The target is bis(5'-nucleosyl)-tetraphosphatase (symmetrical), from bacteria.

Target sequence: MSTYLIGDVHGCYDELRALLQQVDFNPEQDTLWLTGDLVARGPGSLEVLRYVKSLGDAVRLVLGNHDLHLLAVYAGISRNKPKDRLTPLLEADDADELINWLRRQPLLQVDEEKKLVMGHAGITPAMGY

Starting antibody Fv, with heavy (H:) and light (L:) chains each numbered sequentially: VH: EVQLVESGGGLVQPGGSLRLSCAASEFNLNDYDLSWVRQAPGKGLEWVSVIFELFGSLYADSVKGRFTISRDSSKNTLYLQMNSLRAEDTAVYYCARLNLSGTIYYWGQGTLVTVSS VL: DIQMTQPPSPLFASVGDRVTITCRASQSGLLHIAWYQQKPGKAPKLLIYKTKRKESGVPSRFSGSGSETEFTLTISSLQPDDFATYYCQQNAGSKYTFGQGTKVEIK

Predicted starting complex, target first:
Amino acid sequence: MSTYLIGDVHGCYDELRALLQQVDFNPEQDTLWLTGDLVARGPGSLEVLRYVKSLGDAVRLVLGNHDLHLLAVYAGISRNKPKDRLTPLLEADDADELINWLRRQPLLQVDEEKKLVMGHAGITPAMGY
Amino acid sequence: EVQLVESGGGLVQPGGSLRLSCAASEFNLNDYDLSWVRQAPGKGLEWVSVIFELFGSLYADSVKGRFTISRDSSKNTLYLQMNSLRAEDTAVYYCARLNLSGTIYYWGQGTLVTVSS
Amino acid sequence: DIQMTQPPSPLFASVGDRVTITCRASQSGLLHIAWYQQKPGKAPKLLIYKTKRKESGVPSRFSGSGSETEFTLTISSLQPDDFATYYCQQNAGSKYTFGQGTKVEIK
């Protein structure tokens, strides 16, 4: 049972899968902590969201600035920027499901047993709780 | 079934204030983006305000600084506080629940606000 | 702000006609266009979302299309129930705006 921490995926689906395969990540036994910014810039934002959502309870995720940007674009608050490469995700048949799942993810994760707090900036001890 | 029921409309003098309420049933109001849309008699639809789950609130320029959108999670109710009312604020006010892309799936039946001397 | 312009009302048509209502945006890059139907004394009702997707229960004769700055609602064969006012809506650029509406009236 191992815990892995990955930051700033930025739509790099192939790189994410290659890294997890290299460490023999097992979602039935291991835990993946993602510090956010799963989407934007890279070509695979859609595939990243589909994959990470499929991992269920094996993943602990916080929202990053680019994840919030995606949510704002989808809701009509912000304009889509072509260089962010979000258009395939925004137009996907399952976009509503992925967006609904992503918007429910926290800005902070607290692990009471390990006394840890994770935010987009990283992980810190949960001192003073 | 999802329902949105507006109340609090009525006759008010220019410069006056009024608070509209929208009672939600069959869903948790905090899980959705919510909006007010108005329609002056014989006129088209005009967006007034939206409150987002994640992004705060936005207002049309015509009401910014005078109207405040808010919600009370304990009462499952959306509010629109309207201050410094003007004749051009006369309209039927609709409460709305937005889908994730800002489209209105559920409309209330509306409440009439009349601003007249 | 992004302005949405619809054809002047009324638009006269007969049962069986193909009716096309255009909505023009003052800027490109809109992600979502919705279309609503409203009958007198009633709240609006969603027809089309995300430019071309029909809401559940909307008759197959309704369709949406368009991109960039021009969007279209089409009624392939107008029925008596379709005489109503139609509004487009955009929700981009931090402001939500409606077109001014197009009333479809019997010729």

Every structure and outcome here comes from computation, and no affinity has been measured.

Step 1. Good or bad for predicted binding: H:Leu54 to Phe, H:Phe55 to Asn, L:Gly93 to Asp and L:Tyr96 to Pro? In CDR-H2, H:Leu54 grazes target Leu71 and Arg103, while H:Phe55 packs against target Leu71, Ala72 and Ile77. In CDR-L3, L:Gly93 brushes target Gly76, Ile77 and Arg79, and L:Tyr96 hydrogen-bonds to the backbone of target Ala75.

Result: Very bad. The variant has no reliable pose, so the starting design remains the baseline. Removing an aromatic ring from a hydrophobic patch could be costly, as could losing the tyrosine's hydrogen bond.

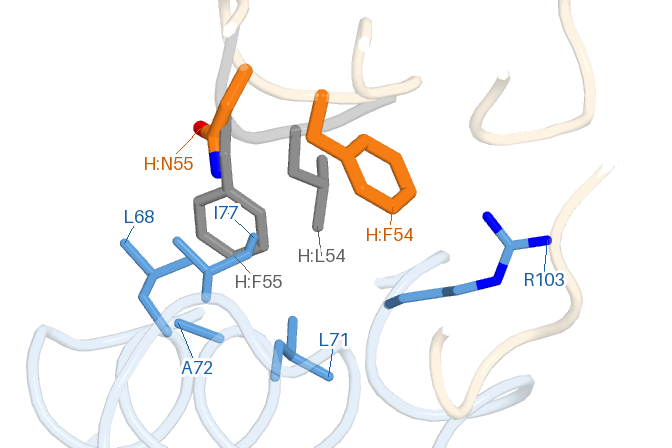
H:Phe55 to Asn and H:Leu54 to Phe near target Leu71, Ala72 and Ile77, with old side chains gray, new ones orange and target residues blue. The close-ups each come from a single predicted structure, whose polar contacts are dashed; only those that persist from model to model count as bonds in the text.

Step 2. Is predicted binding gained or reduced with H:Leu54 to Glu and L:Ala92 to Phe? H:Leu54 lies at the edge of target Leu71 and Arg103, and L:Ala92, in CDR-L3, just reaches target Gly76 and Arg79.

Result: Greatly reduced, with no trustworthy pose, and both are dropped. A charge may be unwelcome beside the target's leucine, or the ring may not fit.

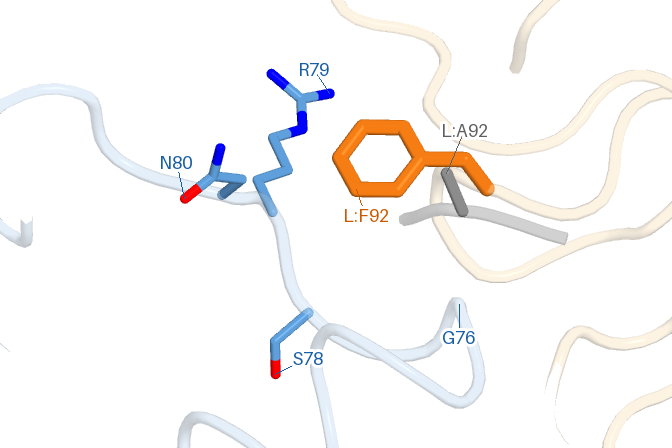
L:Ala92 to Phe, beside target Gly76 and Arg79.

Step 3. Up, down or flat: where does predicted binding go with H:Leu54 to Ala and L:Ala92 to Phe? Both original residues touch the target only lightly.

Result: Far down, again without a dependable pose, and the baseline stands. Glutamate's charge cannot explain both failures. Losing the leucine or adding the phenylalanine could.

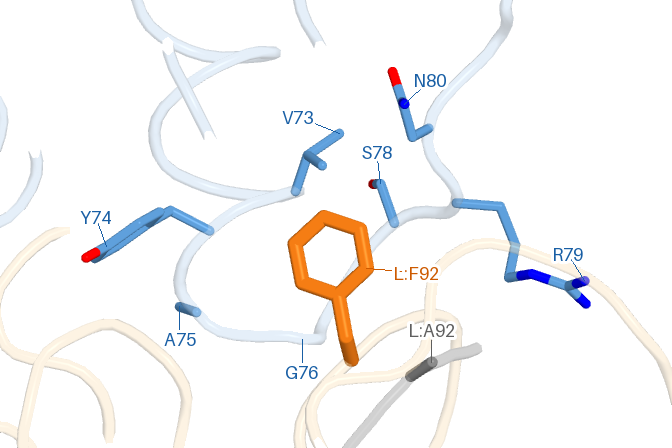
L:Ala92 to Phe, laid onto the earlier design's pose, near target Gly76, Ser78 and Arg79.

Step 4. Are H:Glu53 to Ile, H:Leu54 to Trp, H:Ser101 to Thr and L:Gly29 to Tyr predicted to be good or bad for binding? H:Glu53 forms a salt bridge with target Arg103, which H:Leu54 skims. H:Ser101 in CDR-H3 rests against target Tyr74, and L:Gly29 in CDR-L1 grazes target Arg79.

Result: Bad, and none is kept. The pose is uncertain. Isoleucine cannot form the salt bridge and the added rings need room, but their effects cannot be separated.

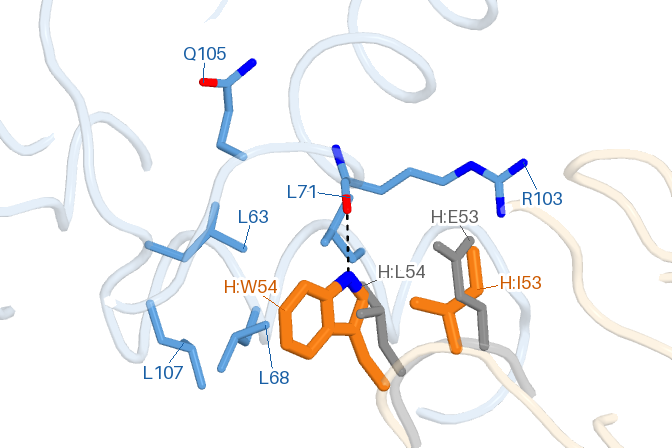
H:Leu54 to Trp and H:Glu53 to Ile, near target Leu68, Leu71 and Arg103.

Step 5. Do H:Asp33 to Tyr and L:Ala92 to Ile gain or reduce predicted binding? H:Asp33 in CDR-H1 hardly reaches target Ala75, and L:Ala92 has only faint contact with target Gly76 and Arg79.

Result: Neither; it is about unchanged, and the baseline stays. H:Tyr33 packs against target Ala75, while L:Ile92 remains peripheral. H:Leu58 picks up target Ile77, but H:Leu100 loses target Asp96, so the changes may cancel.

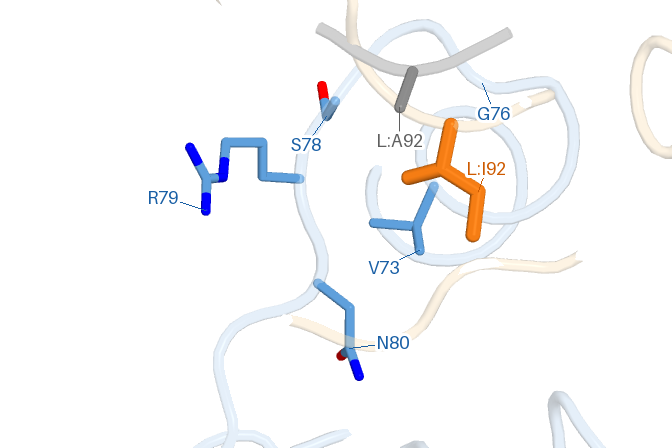
L:Ala92 to Ile, with target Gly76, Ser78 and Arg79.

Step 6. Does predicted binding go up, down or stay flat with H:Asp33 to Trp and H:Phe55 to Trp? H:Asp33 brushes target Ala75, and H:Phe55 lies on target Leu71, Ala72 and Ile77.

Result: Sharply down. No convincing pose emerges, and both are discarded. Tryptophan is hydrophobic, but its double ring may be too large at either site.

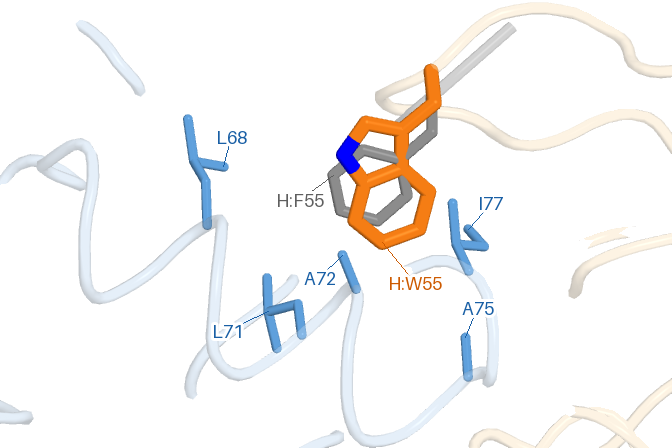
H:Phe55 to Trp, by target Leu71, Ala72 and Ile77.

Step 7. Good or bad for predicted binding: H:Phe52 to His, H:Glu53 to Val, H:Ser101 to Thr and L:Asn91 to Val? H:Phe52 packs against target Ile77, H:Glu53 pairs with target Arg103, and H:Ser101 meets target Tyr74. L:Asn91 skims target Ala75 and Gly76.

Result: Neither good nor bad, so the baseline holds. H:His52 and H:Thr101 keep the old packing, probably because their shapes are similar, and L:Val91 stays marginal. H:Val53 has no steady contact. The salt bridge from L:Arg53 to target Asp93 and the hydrogen bond from L:Tyr96 also disappear, suggesting that these polar links are dispensable here.

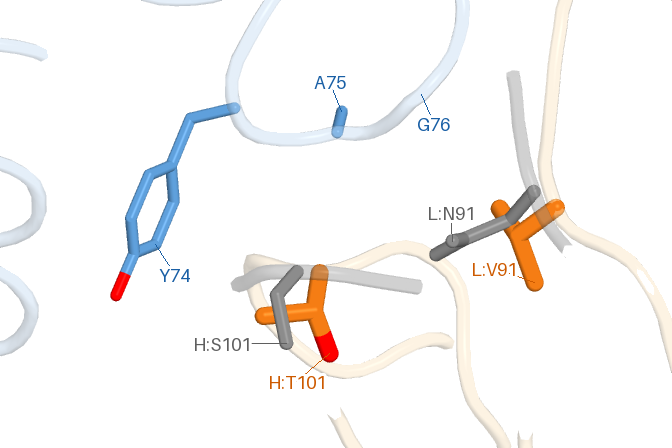
H:Ser101 to Thr and L:Asn91 to Val, near target Tyr74, Ala75 and Gly76.

Step 8. Is predicted binding gained or reduced with H:Phe52 to His, H:Glu53 to Val, H:Leu54 to Val and H:Ser101 to Thr? The originals contact target Ile77, Arg103, Leu71 (lightly) and Tyr74, respectively.

Result: Heavily reduced, with no reliable pose, and the set is dropped. Step 7 tolerates three of these, which casts suspicion on H:Val54, although L:Val91 is also absent here. The leucine may support the shape of CDR-H2.

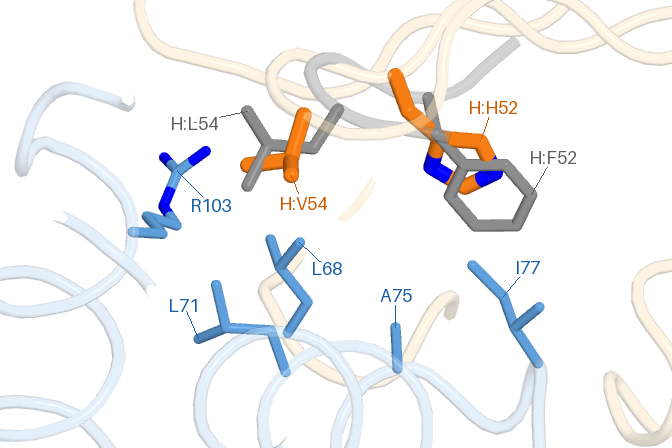
H:Leu54 to Val and H:Phe52 to His, with target Leu71, Ile77 and Arg103.

Step 9. Up, down or flat: how is binding predicted to respond to H:Leu54 to Arg, L:Ser28 to Glu, L:Gly29 to Pro and L:Leu31 to Val? H:Leu54 grazes target Leu71 and Arg103. In CDR-L1, L:Ser28 makes a backbone hydrogen bond with target Arg79, L:Gly29 brushes that arginine, and L:Leu31 packs against target Val73 and Leu90.

Result: Far down. The pose is unresolved, and nothing carries forward. H:Leu54 is lost again, and proline may also distort CDR-L1 by stiffening a flexible position.

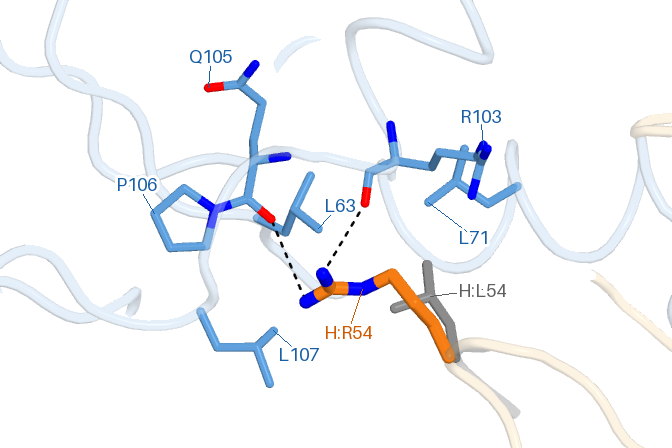
H:Leu54 to Arg, near target Leu71, Arg103 and Gln105.

Step 10. Are L:Leu31 to Ile and L:Arg53 to Lys good or bad for predicted binding? L:Leu31 sits against target Val73 and Leu90, and L:Arg53 in CDR-L2 forms a salt bridge with target Asp93.

Result: Neither, and the baseline is retained. L:Lys53 keeps the bridge, while L:Ile31 keeps target Leu90 and trades Val73 for Asn80. L:Tyr96 gains packing with target Gly76, and L:Ser28 loses its hydrogen bond. Preserving charge and hydrophobicity seems sufficient at these sites.

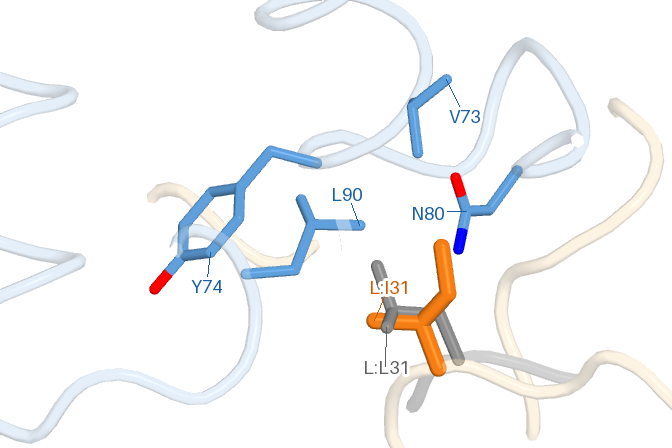
L:Leu31 to Ile, among target Val73, Asn80 and Leu90.

Step 11. Is predicted binding gained or reduced by H:Glu53 to Arg, H:Leu54 to Asp, L:Gly93 to Pro and L:Ser94 to Leu? H:Glu53 pairs with target Arg103, which H:Leu54 just touches. L:Gly93 skims the target loop at Gly76, Ile77 and Arg79, and L:Ser94 bonds backbone to backbone with target Gly76 and Ile77.

Result: Much reduced, with no credible pose, and all are rejected. Besides the loss of H:Leu54, arginine may repel target Arg103, and proline could disturb the backbone pairing.

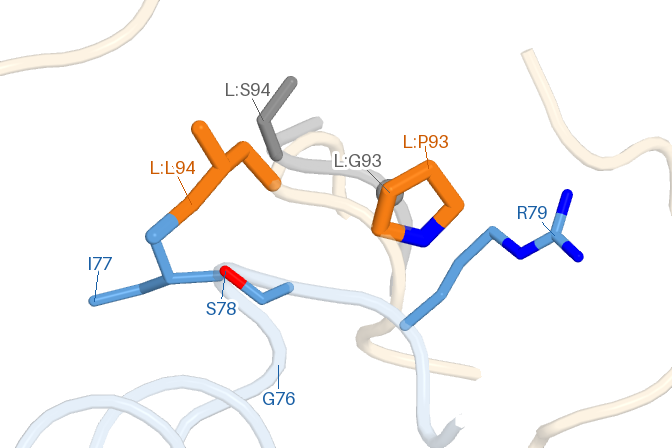
L:Ser94 to Leu and L:Gly93 to Pro, along target Gly76, Ile77 and Arg79.

Step 12. Up, down or flat for predicted binding: H:Ser101 to Ile, L:Arg53 to Lys, L:Asn91 to Gln and L:Ala92 to Ser? H:Ser101 contacts target Tyr74, and L:Arg53 pairs with target Asp93. L:Asn91 and L:Ala92 lightly touch the target stretch from Ala75 to Arg79.

Result: Down. The pose is doubtful, and the baseline stays. Step 10 tolerates L:Lys53, so the others are likelier causes; H:Ile101, for example, may crowd the target's tyrosine.

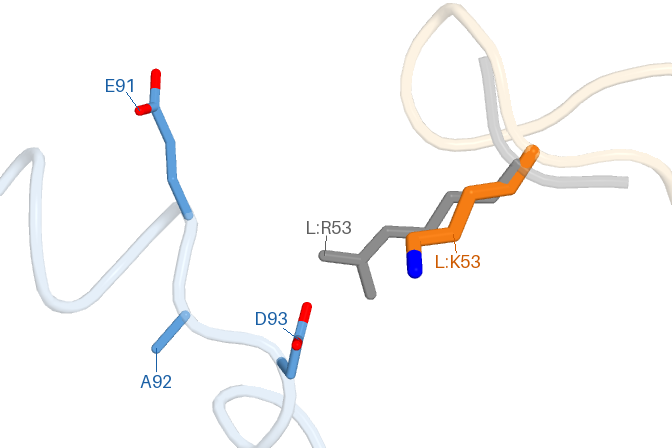
L:Arg53 to Lys, beside target Glu91, Ala92 and Asp93.

Step 13. Good or bad for predicted binding: H:Ile104 to Phe, L:Asn91 to Val, L:Ala92 to Leu and L:Lys95 to Ile? H:Ile104 in CDR-H3 and L:Lys95 in CDR-L3 have no steady target contact. L:Asn91 grazes target Ala75 and Gly76, and L:Ala92 grazes target Gly76 and Arg79.

Result: Good, and all four enter the baseline. L:Leu92 now packs against target Arg79, plausibly along the arginine's hydrocarbon stem. L:Val91 stays marginal, and H:Phe104 and L:Ile95 still lack steady contact. The gain, which no single substitution can claim, comes despite L:Gln27 and L:Ser28 losing their hydrogen bonds to target Arg79 and L:Lys50 losing its salt bridge with target Asp96.

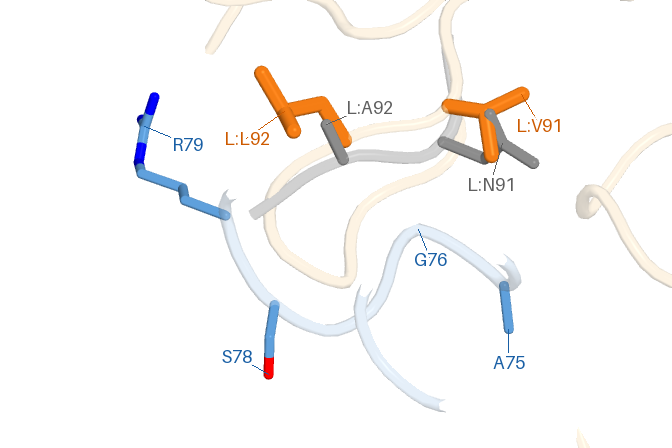
L:Ala92 to Leu and L:Asn91 to Val, with target Ala75, Gly76 and Arg79.

Step 14. Is predicted binding gained or reduced with H:Phe55 to Leu, H:Leu100 to Tyr, L:Lys50 to Leu and L:Gly93 to Tyr? H:Phe55 covers target Leu71, Ala72 and Ile77, and H:Leu100 nestles among target Tyr74, Asp96, Ile99, Asn100 and Arg103. L:Lys50 packs against and hydrogen-bonds to target Tyr74, while L:Gly93 now bonds backbone to backbone with target Gly76.

Result: Severely reduced. There is no dependable pose, and the baseline holds. Tyrosine may overfill the site around H:Leu100, but several established contacts are altered at once.

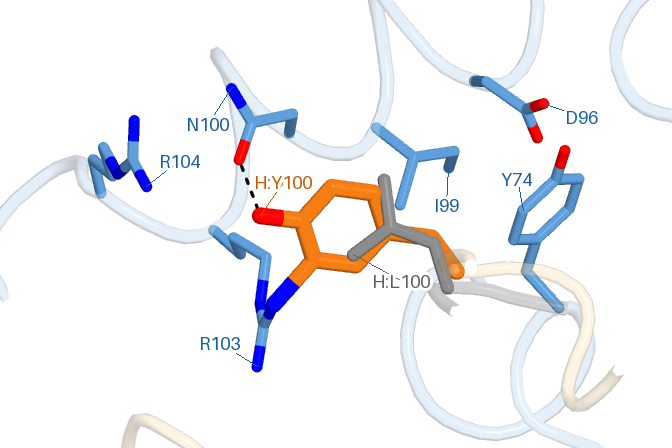
H:Leu100 to Tyr, among target Tyr74, Asp96, Ile99, Asn100 and Arg103.

Step 15. Up, down or flat: what is predicted for binding with H:Phe52 to His, H:Glu53 to Val, H:Ser101 to Thr and H:Gly102 to Phe? The first three contact target Ile77, Arg103 and Tyr74, respectively, and H:Gly102 just reaches target Ala75.

Result: Steeply down, with no trustworthy pose, and none is adopted. Step 7 tolerates the first three on the earlier baseline, making H:Phe102 the main suspect. CDR-H3 may need glycine's small size or flexibility here.

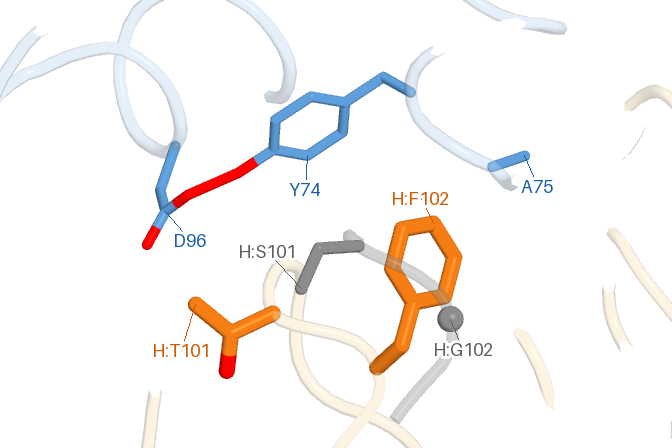
H:Gly102 to Phe and H:Ser101 to Thr, near target Tyr74 and Ala75.

Step 16. Are H:Leu100 to His and H:Ser101 to Trp good or bad for predicted binding? Both originals press against target Tyr74, and H:Leu100 also meets target Asp96, Ile99, Asn100 and Arg103.

Result: Very bad. The pose is unreliable, and both are dropped. As in steps 14 and 15, a ring in this stretch of CDR-H3 accompanies a large decline, suggesting little spare room.

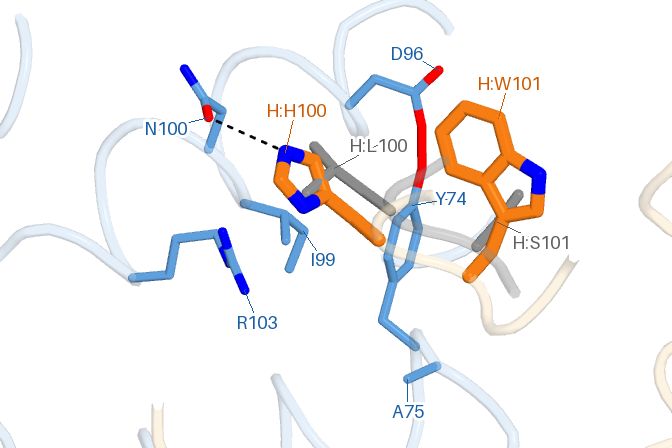
H:Leu100 to His and H:Ser101 to Trp, with target Tyr74, Ile99 and Arg103.

Step 17. Is predicted binding gained or reduced with L:His32 to Asn and L:Gly93 to Asp? L:His32 in CDR-L1 has no steady target contact in this baseline, and L:Gly93 shares a backbone hydrogen bond with target Gly76.

Result: Gained, and both join the baseline. L:Asp93 keeps the backbone bond and adds packing and a salt bridge with target Arg79, while L:Asn32 grazes target Tyr74. The charge pair is the likelier reason, though it is not tested alone. The same aspartate appears in step 1, where its companions or the earlier baseline may account for the decline.

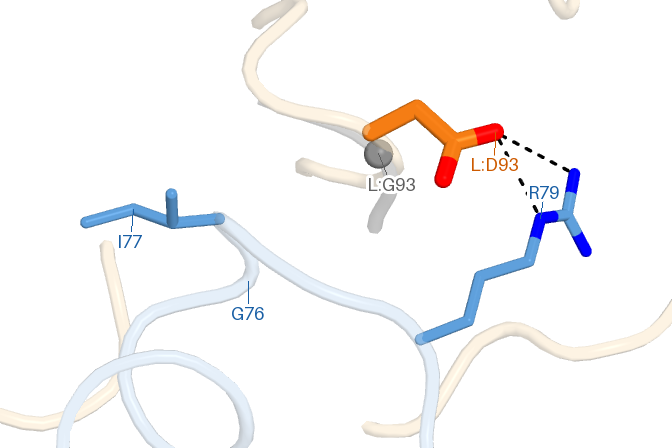
L:Gly93 to Asp, beside target Gly76, Ile77 and Arg79.

The best design combines the substitutions of steps 13 and 17. It is predicted to bind far better than the start, with moderate confidence in its interface.

Final sequence: VH: EVQLVESGGGLVQPGGSLRLSCAASEFNLNDYDLSWVRQAPGKGLEWVSVIFELFGSLYADSVKGRFTISRDSSKNTLYLQMNSLRAEDTAVYYCARLNLSGTFYYWGQGTLVTVSS VL: DIQMTQPPSPLFASVGDRVTITCRASQSGLLNIAWYQQKPGKAPKLLIYKTKRKESGVPSRFSGSGSETEFTLTISSLQPDDFATYYCQQVLDSIYTFGQGTKVEIK

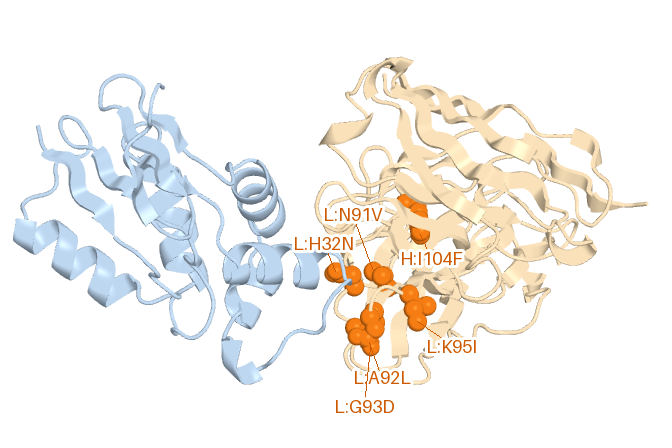
The final complex, with the target pale blue, the binder pale orange and side chains that differ from the start as orange spheres.

What does this target want from a binder? The predictions favor hydrophobic packing flanked by acidic partners for its arginines. H:Phe55 covers target Leu71, Ala72 and Ile77, helped by a ring at H:52, and L:Leu31 meets target Val73. H:Leu100 fits between target Tyr74, Ile99 and Arg103, while a small residue at H:101 and L:Lys50 also engage that tyrosine.

Along the target loop, the predictions favor L:Val91 against Gly76, L:Leu92 and L:Asp93 against Arg79, and backbone hydrogen bonds from L:Asp93 and L:Ser94 to Gly76. On the other side, H:Asp31 pairs with target Arg104, and H:Glu53 with both Arg103 and Arg104, although one variant loses that glutamate without a predicted cost.

The predictions disfavor replacing H:Leu54 or H:Phe55, putting rings at H:100 to H:102, placing phenylalanine at L:92, and introducing proline into CDR-L1 or CDR-L3. Each of these comes with other substitutions, so the warnings are inferences from recurring patterns.